# An antibody Fv modelled against a putative transcriptional regulator

The starting design was an antibody Fv that sat across a loop and the adjoining helix of its target, a putative transcriptional regulator. All structures were computed, and every statement about binding rested on a prediction of interface quality, with nothing measured.

Target sequence: MENREENLVKKTCRELGITQKELAKKIGVPNGTVNRWASTDDIPKMTVLALKLLMENRELKTGIEYITKGFSIFSKHQQKATV

Starting design: VH: QVQLPESGPRLVKPSETLSLTCSVSGESLSINIDFWTWIRQHPGKGLEWIGNIGPFYLPSYSPSLKTRLTISIDTSKNQFYLRLNSATAADTAVYYCARDRFGASSSGLYLFGMDVWGQGTTVTVSS VL: DIVMTQSPLSLPVTPGEPASISCRSSQSLLDSDGKTYLDWYLQKPGQSPQLLIYLASNRASGVPDRFSGSGSGTYFTLKISRVEAEDVGVYYCMQNLMLRSTFGQGTKVEIK

The two are predicted to dock like this:
Amino acid sequence: MENREENLVKKTCRELGITQKELAKKIGVPNGTVNRWASTDDIPKMTVLALKLLMENRELKTGIEYITKGFSIFSKHQQKATV
Amino acid sequence: QVQLPESGPRLVKPSETLSLTCSVSGESLSINIDFWTWIRQHPGKGLEWIGNIGPFYLPSYSPSLKTRLTISIDTSKNQFYLRLNSATAADTAVYYCARDRFGASSSGLYLFGMDVWGQGTTVTVSS
Amino acid sequence: DIVMTQSPLSLPVTPGEPASISCRSSQSLLDSDGKTYLDWYLQKPGQSPQLLIYLASNRASGVPDRFSGSGSGTYFTLKISRVEAEDVGVYYCMQNLMLRSTFGQGTKVEIK
């Protein structure tokens, strides 16, 4: 039976909307290293932690952007209502 | 003081599912970055890493067991679990859970190693 | 997976004498953080394994000074300067660099 779990490098790239080359640059490792991690499950534990933190940081930033947009839309609606 | 008692049926019939629980006391799994690990030891043989999990991580599995193995975690019960489907006599072993702990220093985080182990539970797969 | 190979597999010792166990890895255990992720564990008869050495050379809490670890890259050594009767058991090296940890075969240390 096939393993249903997506490789962590591929998942990270998909969720961040970046290529493996861009990921390598972002975390400061050679492209060949990231390509090897993506083609195998041979990933250092410290790297696993770093990738998980990177994805969580992106989720927080996205959440803040949505909250900020919501306040902006709400503020514009309140201004229209008082006009 | 952290303790990791293993529990579950000690006798499993062939083809049935081997199910074990590791209960964590003295530490919360809710906000935790450590790897929580299952290791087994066949009679008269060495240690075999079989998988790990954490509230922060997806489970990881030994390639030889991956098609039959499920590791899961319940942070509300402070427990993590092992399920090994289609058990055979070759799965007879002592099963340990262990904490693979991160340490901190002035230069950052590092892996301290498996510093706490359960007492082990013997599971026999036999008719 | 990284293969860990221990030597010797059986080590009869006389109390008071030194002992040495070697471990080789199929790949370097040096990570980009400058640390070498090699552990040593002892399993005394009838007991769970216990951590002796982490990061190749650091003794875990409560481990006596007679235990020392050394090595880097792919070759590692555990030394016991003066073996005591309580030191009998099976010694394992383990790489803790990769997501899937791997153990050596074990070295059985026993009094002769």

Residues are numbered sequentially along each chain, not by an antibody scheme. Binder residues carry the label VH or VL, and all others belong to the target.

Target Lys45 lay at the centre of the interface. It formed a salt bridge with VH Asp100, hydrogen bonds with VL Asn96 and VL Ser101, and a backbone hydrogen bond with VL Leu97. CDR-L3 also ran along the target loop from Asp41 to Pro44. On the helix, VH Phe35, VH Tyr57, VH Phe102, VH Leu111 and VL Tyr37 together covered Met46, Val48 and Leu49, while VH Phe56 reached Leu49, Leu53 and Glu56. Each trial made a change to the best design so far, the incumbent, and was compared with it.

## Lys45 and the preceding loop

In trial 1, VH Asp100Leu reduced predicted binding. The aspartate had paired with target Lys45, whereas the leucine variant could not be placed with confidence. Leucine cannot balance a charge, so the change probably left a partly enclosed lysine without its counterion.

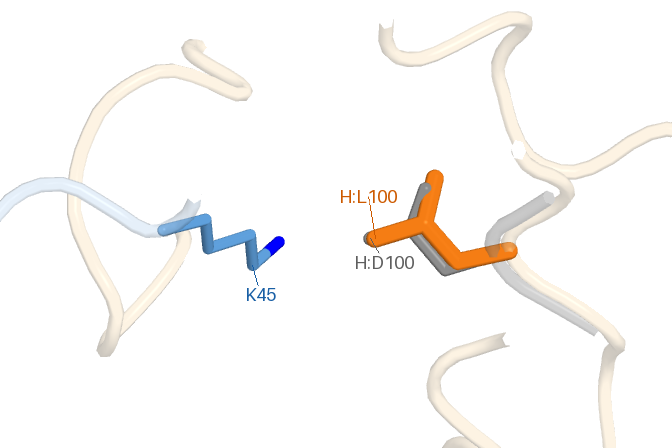
VH Asp100Leu near target Lys45, with the variant laid onto the earlier pose, the old side chain in gray, the new one in orange and the target in blue. Only one of the repeated predictions is pictured each time, with dashes for its possible hydrogen bonds; some don't hold up in repeat predictions, and the text doesn't count them.

The variant of trial 2, VL Met98Trp, underperformed in silico. The methionine had rested against target Asp42, Ile43 and Pro44, and no reliable pose emerged with tryptophan. A rigid indole may have been too bulky where a flexible chain had followed the loop. The starting design remained the incumbent.

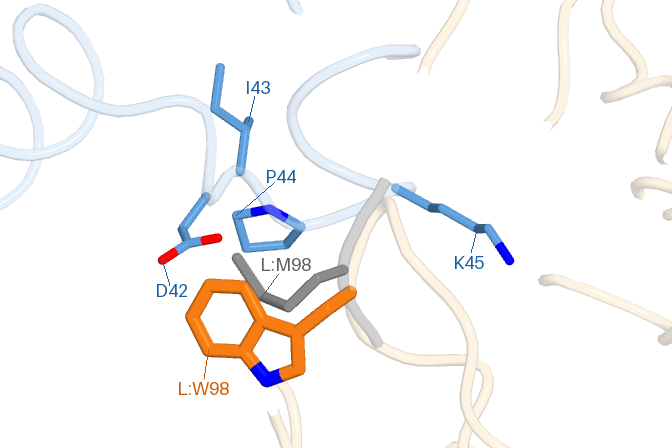
VL Met98Trp beside target Asp42, Ile43, Pro44 and Lys45.

## The heavy-chain periphery

Predicted binding improved in trial 3 with VH Pro59Ala, which was carried forward. The proline had only grazed target Glu5, and the alanine made no consistent contact, but the rest of CDR-H2 shifted. VH Pro55 came to lie on Val48 and Lys52, and VH Phe56 gained Leu8 while leaving Glu56. VH Tyr57 lost its contacts with Val48 and Leu49. Removing the backbone constraint of proline plausibly let the loop settle more closely on the helix.

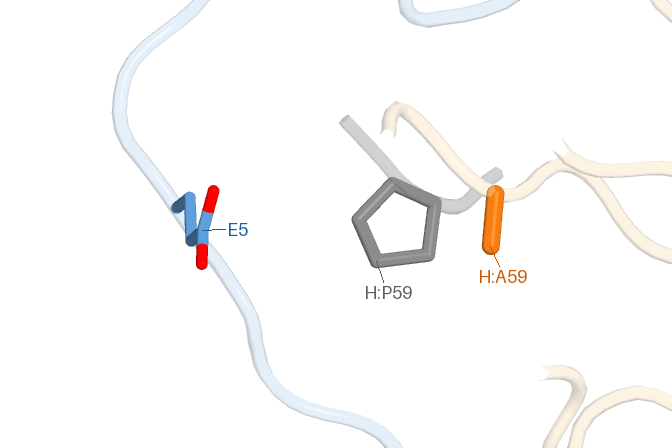
VH Pro59Ala with target Glu5.

Trial 4 introduced VH Tyr61Trp, a change expected to hurt binding. Neither ring touched the target steadily, so the contacts offered no explanation, and the tyrosine was kept.

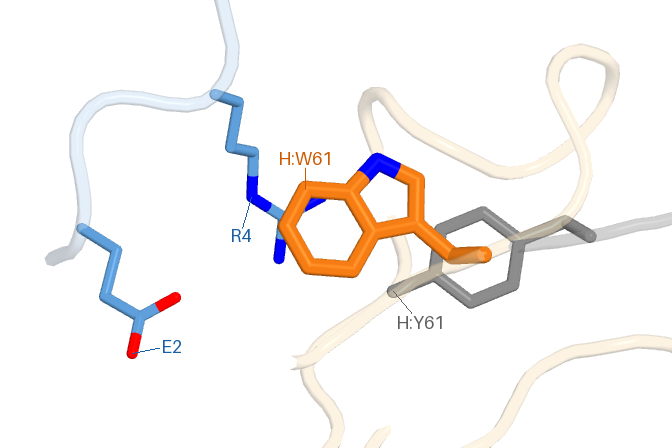
VH Tyr61Trp with target Glu2 and Arg4.

With VH Ile31Ser, the design of trial 5 outperformed the incumbent in silico and replaced it. This CDR-H1 position had no steady target contact before or after. Elsewhere, VH Leu58 now packed against Val48, and VH Lys66 formed a salt bridge with Glu2. The effect was presumably indirect, perhaps because a small polar residue let the neighbouring loops adjust.

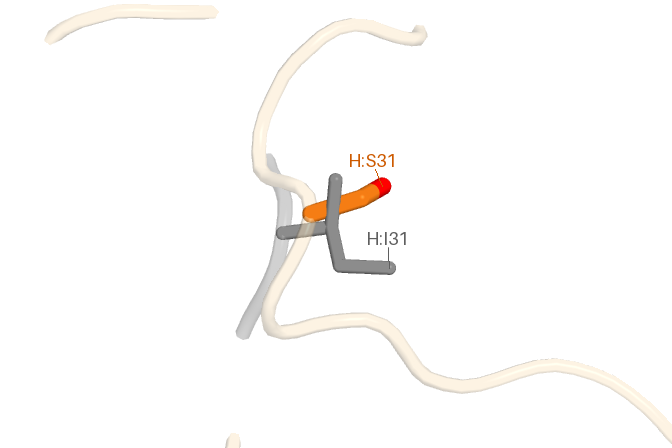
VH Ile31Ser, with no target residue near enough to be drawn.

VH Arg101Tyr, in trial 6, left predicted binding essentially unchanged and was not adopted. Neither side chain engaged the target, although the position adjoined VH Asp100. The newly gained VH Leu58 contact and Glu2 salt bridge both disappeared at no evident cost, suggesting that they did not account for the preceding improvement.

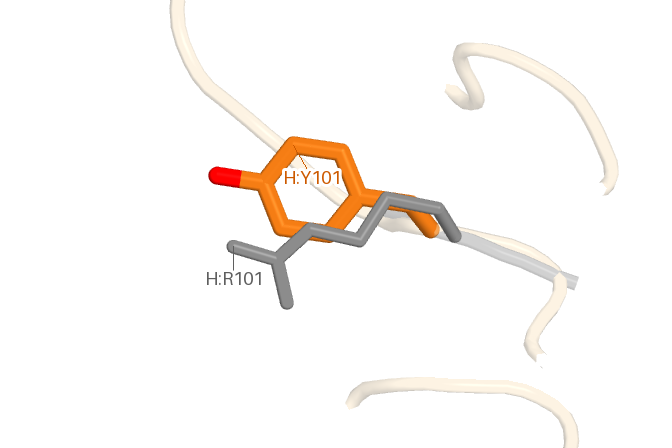
VH Arg101Tyr, with no target residue within drawing range.

## CDR-H2 and the light-chain loops

The change in trial 7, VH Phe56Tyr, was predicted to destabilize the complex. In the incumbent, the phenylalanine lay among target Leu8, Val48, Leu51, Lys52 and Met55, a largely hydrophobic patch. Tyrosine kept Lys52 and Met55 and reached Glu56, but gave up Leu8, Val48 and Leu51. The Glu2 salt bridge was also lost. Burying a hydroxyl without a partner is costly, which may explain why the ring moved toward more polar surroundings.

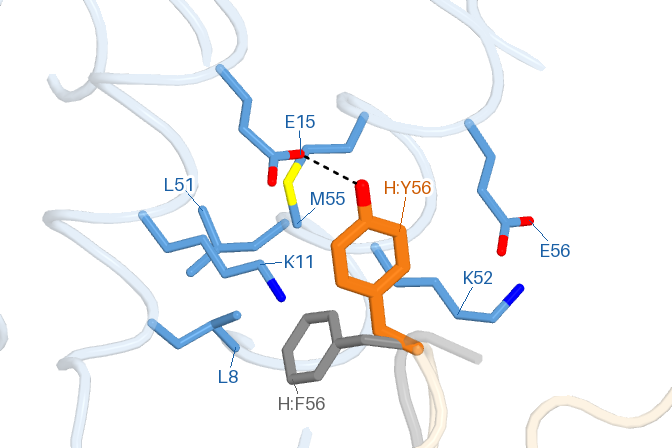
VH Phe56Tyr among target Leu8, Lys11, Glu15, Leu51, Lys52, Met55 and Glu56.

Trial 8 tested VL Asp31Leu, and predicted binding held level. The leucine packed against target Pro44 and Met46, which the aspartate had merely brushed, while the Glu2 salt bridge lapsed. Additional nonpolar contact at this edge apparently brought no net benefit, and the aspartate stayed.

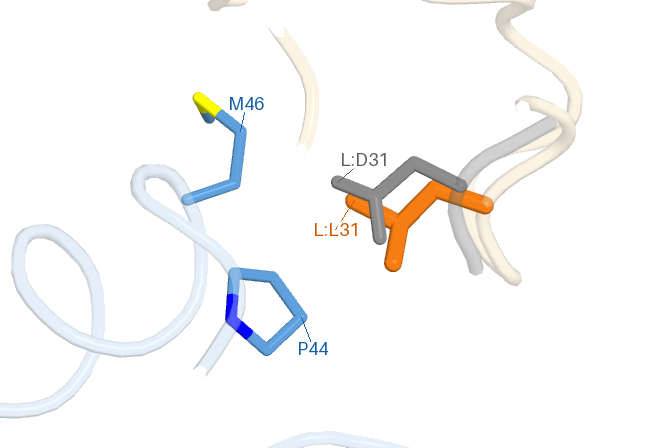
VL Asp31Leu beside target Pro44 and Met46.

VH Phe56Trp underperformed the incumbent in silico in trial 9. Tryptophan retained target Leu8, Leu51, Lys52 and Met55 but not Val48. Elsewhere, VH Leu109 gained Leu49 and the Glu2 salt bridge was absent. Like tyrosine, the larger ring failed to reach Val48, suggesting that the patch required a particular shape as well as an aromatic surface.

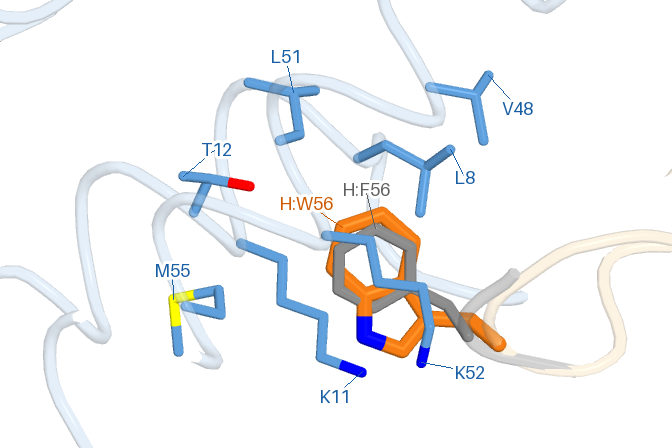
VH Phe56Trp among target Leu8, Lys11, Thr12, Val48, Leu51, Lys52 and Met55.

In trial 10, VL Leu97Ile made no appreciable difference to predicted binding and was set aside. Both residues formed the same backbone hydrogen bond with target Lys45, and a main-chain interaction can often survive a conservative side-chain swap. The VH Leu58 contact and Glu2 salt bridge again dropped out.

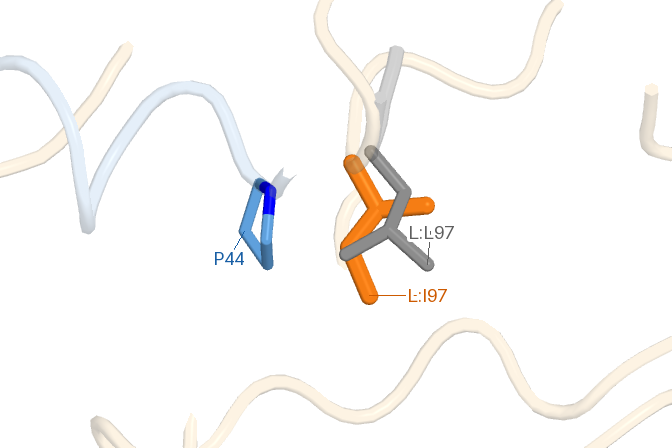
VL Leu97Ile near target Pro44.

Predicted binding was sharply reduced in trial 11 by VH Pro55Ile. The proline had packed against target Val48 and Lys52, whereas isoleucine made no steady contact. The loss spread to its neighbours: VH Phe35 left Val48, and VH Phe56 left both Leu8 and Val48. This proline therefore seemed to supply a compact packing surface and also to hold the loop in a shape that positioned the nearby rings.

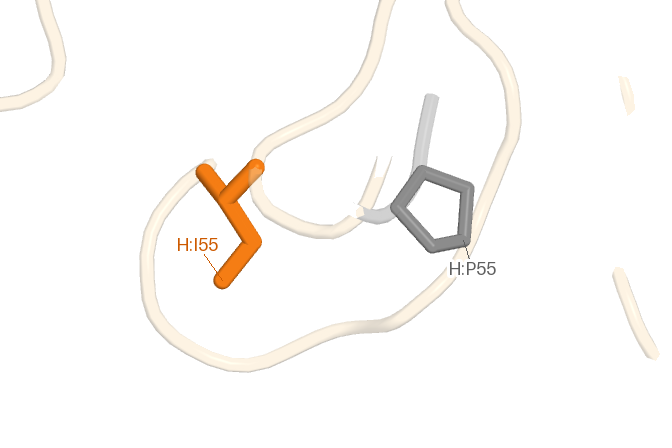
VH Pro55Ile, with the old binder laid onto the new pose and no target residue close enough to be drawn.

## The heavy chain along the target helix

Trial 12, VH Leu111Ile, performed on a par with the incumbent in silico. Isoleucine preserved the leucine's packing against target Lys45 and Met46 and added Leu49, while the VH Leu58 contact and Glu2 salt bridge were lost. The site appeared to accept either branching pattern, and the change was not retained.

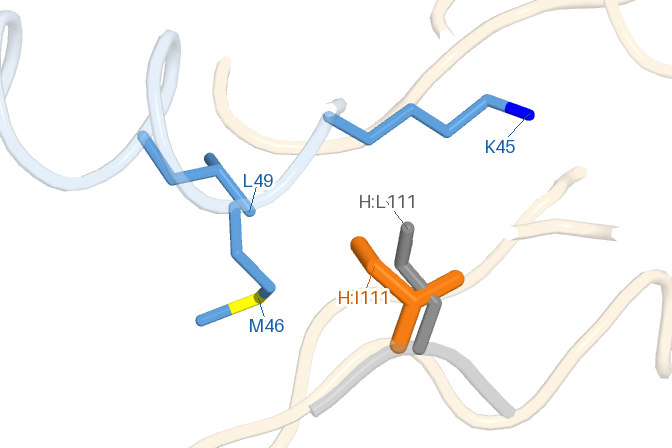
VH Leu111Ile against target Lys45, Met46 and Leu49.

VH Phe102Trp was expected neither to help nor to hurt in trial 13. Tryptophan kept the phenylalanine's contacts with target Met46 and Leu49 and extended to Lys45. However, VH Leu111 lost Met46, and the VH Leu58 contact and Glu2 salt bridge were again missing. The larger ring may simply have redistributed the packing, and phenylalanine remained in place.

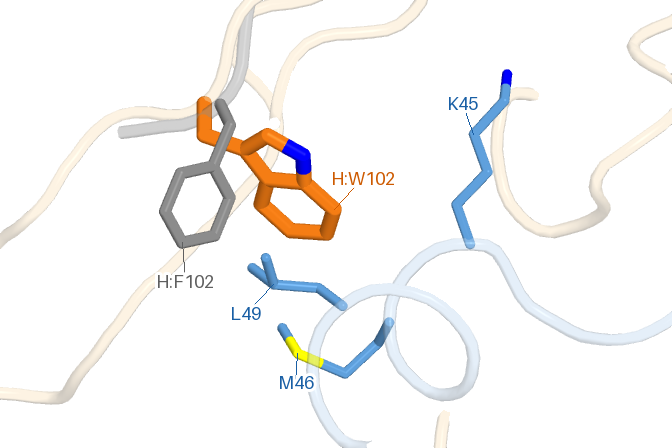
VH Phe102Trp against target Lys45, Met46 and Leu49.

Predicted binding was likewise unchanged in trial 14, with VH Leu111Met. Methionine covered target Lys45 and Met46 as leucine had, although the VH Leu58 contact and Glu2 salt bridge were lost. Taken with the isoleucine result, this suggested that a medium-sized nonpolar chain sufficed here. The incumbent stood.

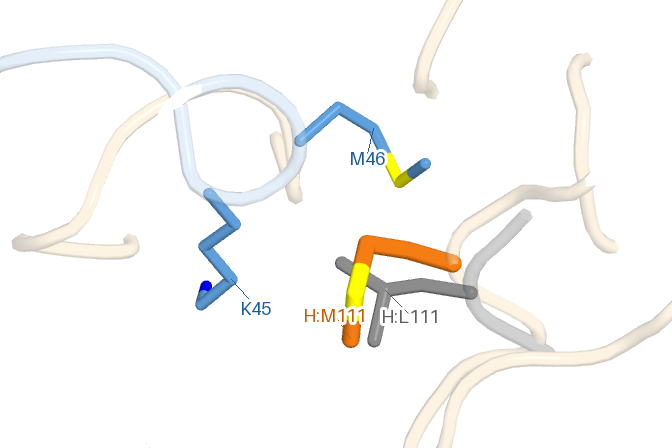
VH Leu111Met against target Lys45 and Met46.

In trial 15, VH Phe56Gly was predicted to destabilize the complex. Glycine made only glancing contact with target Lys52, abandoning Leu8, Val48, Leu51 and Met55, and the Glu2 salt bridge was lost too. Removing the ring probably left the hydrophobic patch uncovered. Phenylalanine had thus fared better than both larger rings and the absence of a side chain.

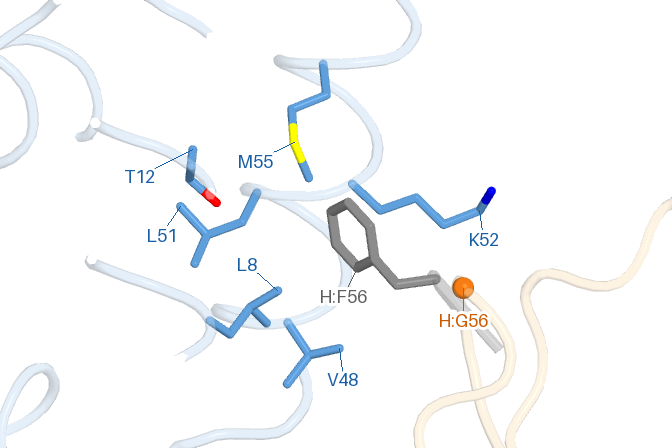
VH Phe56Gly among target Leu8, Thr12, Val48, Leu51, Lys52 and Met55.

VH Tyr110His improved predicted binding in trial 16 and became part of the incumbent. Histidine, like the tyrosine before it, only skimmed target Met46, and VH Leu58 lost its contact with Val48. The contacts did not explain this gain.

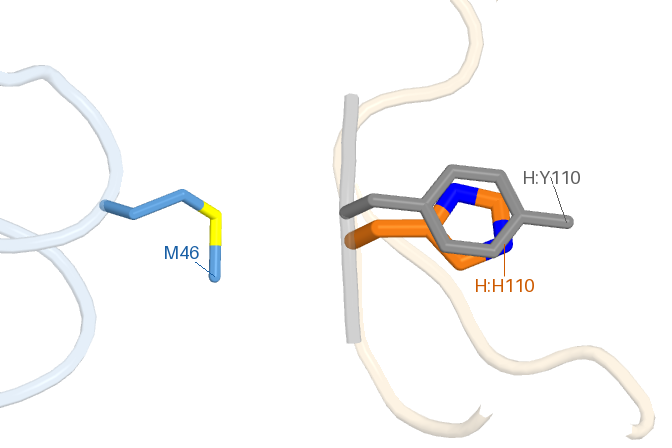
VH Tyr110His near target Met46.

## The resulting interface

The best design overall carried VH Ile31Ser/Pro59Ala/Tyr110His and an unaltered VL. It far outperformed the starting design in silico, although its interface was predicted with only moderate confidence.

Final design: VH: QVQLPESGPRLVKPSETLSLTCSVSGESLSSNIDFWTWIRQHPGKGLEWIGNIGPFYLASYSPSLKTRLTISIDTSKNQFYLRLNSATAADTAVYYCARDRFGASSSGLHLFGMDVWGQGTTVTVSS VL: DIVMTQSPLSLPVTPGEPASISCRSSQSLLDSDGKTYLDWYLQKPGQSPQLLIYLASNRASGVPDRFSGSGSGTYFTLKISRVEAEDVGVYYCMQNLMLRSTFGQGTKVEIK

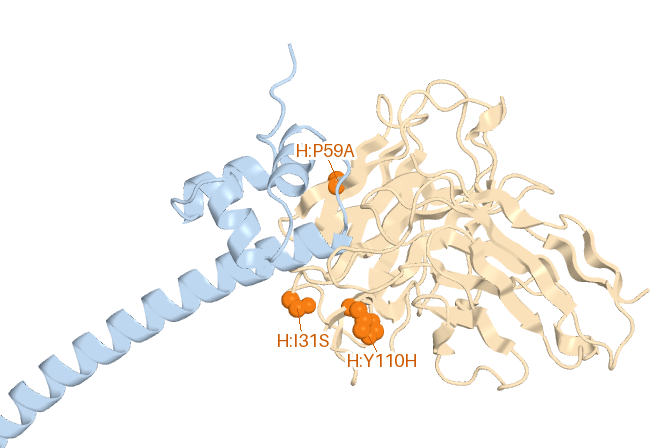
The final complex, with the target in pale blue, the binder in pale orange and the side chains that differ from the start as orange spheres.

The predictions favored a binder that met target Lys45 with a carboxylate, as at VH Asp100, surrounded by hydrogen-bonding partners from CDR-L3. Along the target loop, they favored the slender VL Met98 over tryptophan. On the helix, they favored proline at VH position 55, against Val48 and Lys52, and phenylalanine at VH position 56, in the patch formed by Leu8, Val48, Leu51 and Met55. The surface around Met46 and Leu49 was more tolerant, accepting either tested aromatic at VH position 102 and leucine, isoleucine or methionine at VH position 111.

The changes to avoid, by the same predictions, were removing the partner of Lys45, replacing VH Pro55 with a branched residue, altering the ring of VH Phe56, and placing tryptophan at VL position 98 or VH position 61. Extra packing alone brought no computed advantage. The predicted gains came instead from smaller residues at VH positions 31, 59 and 110, which had little or no contact with the target.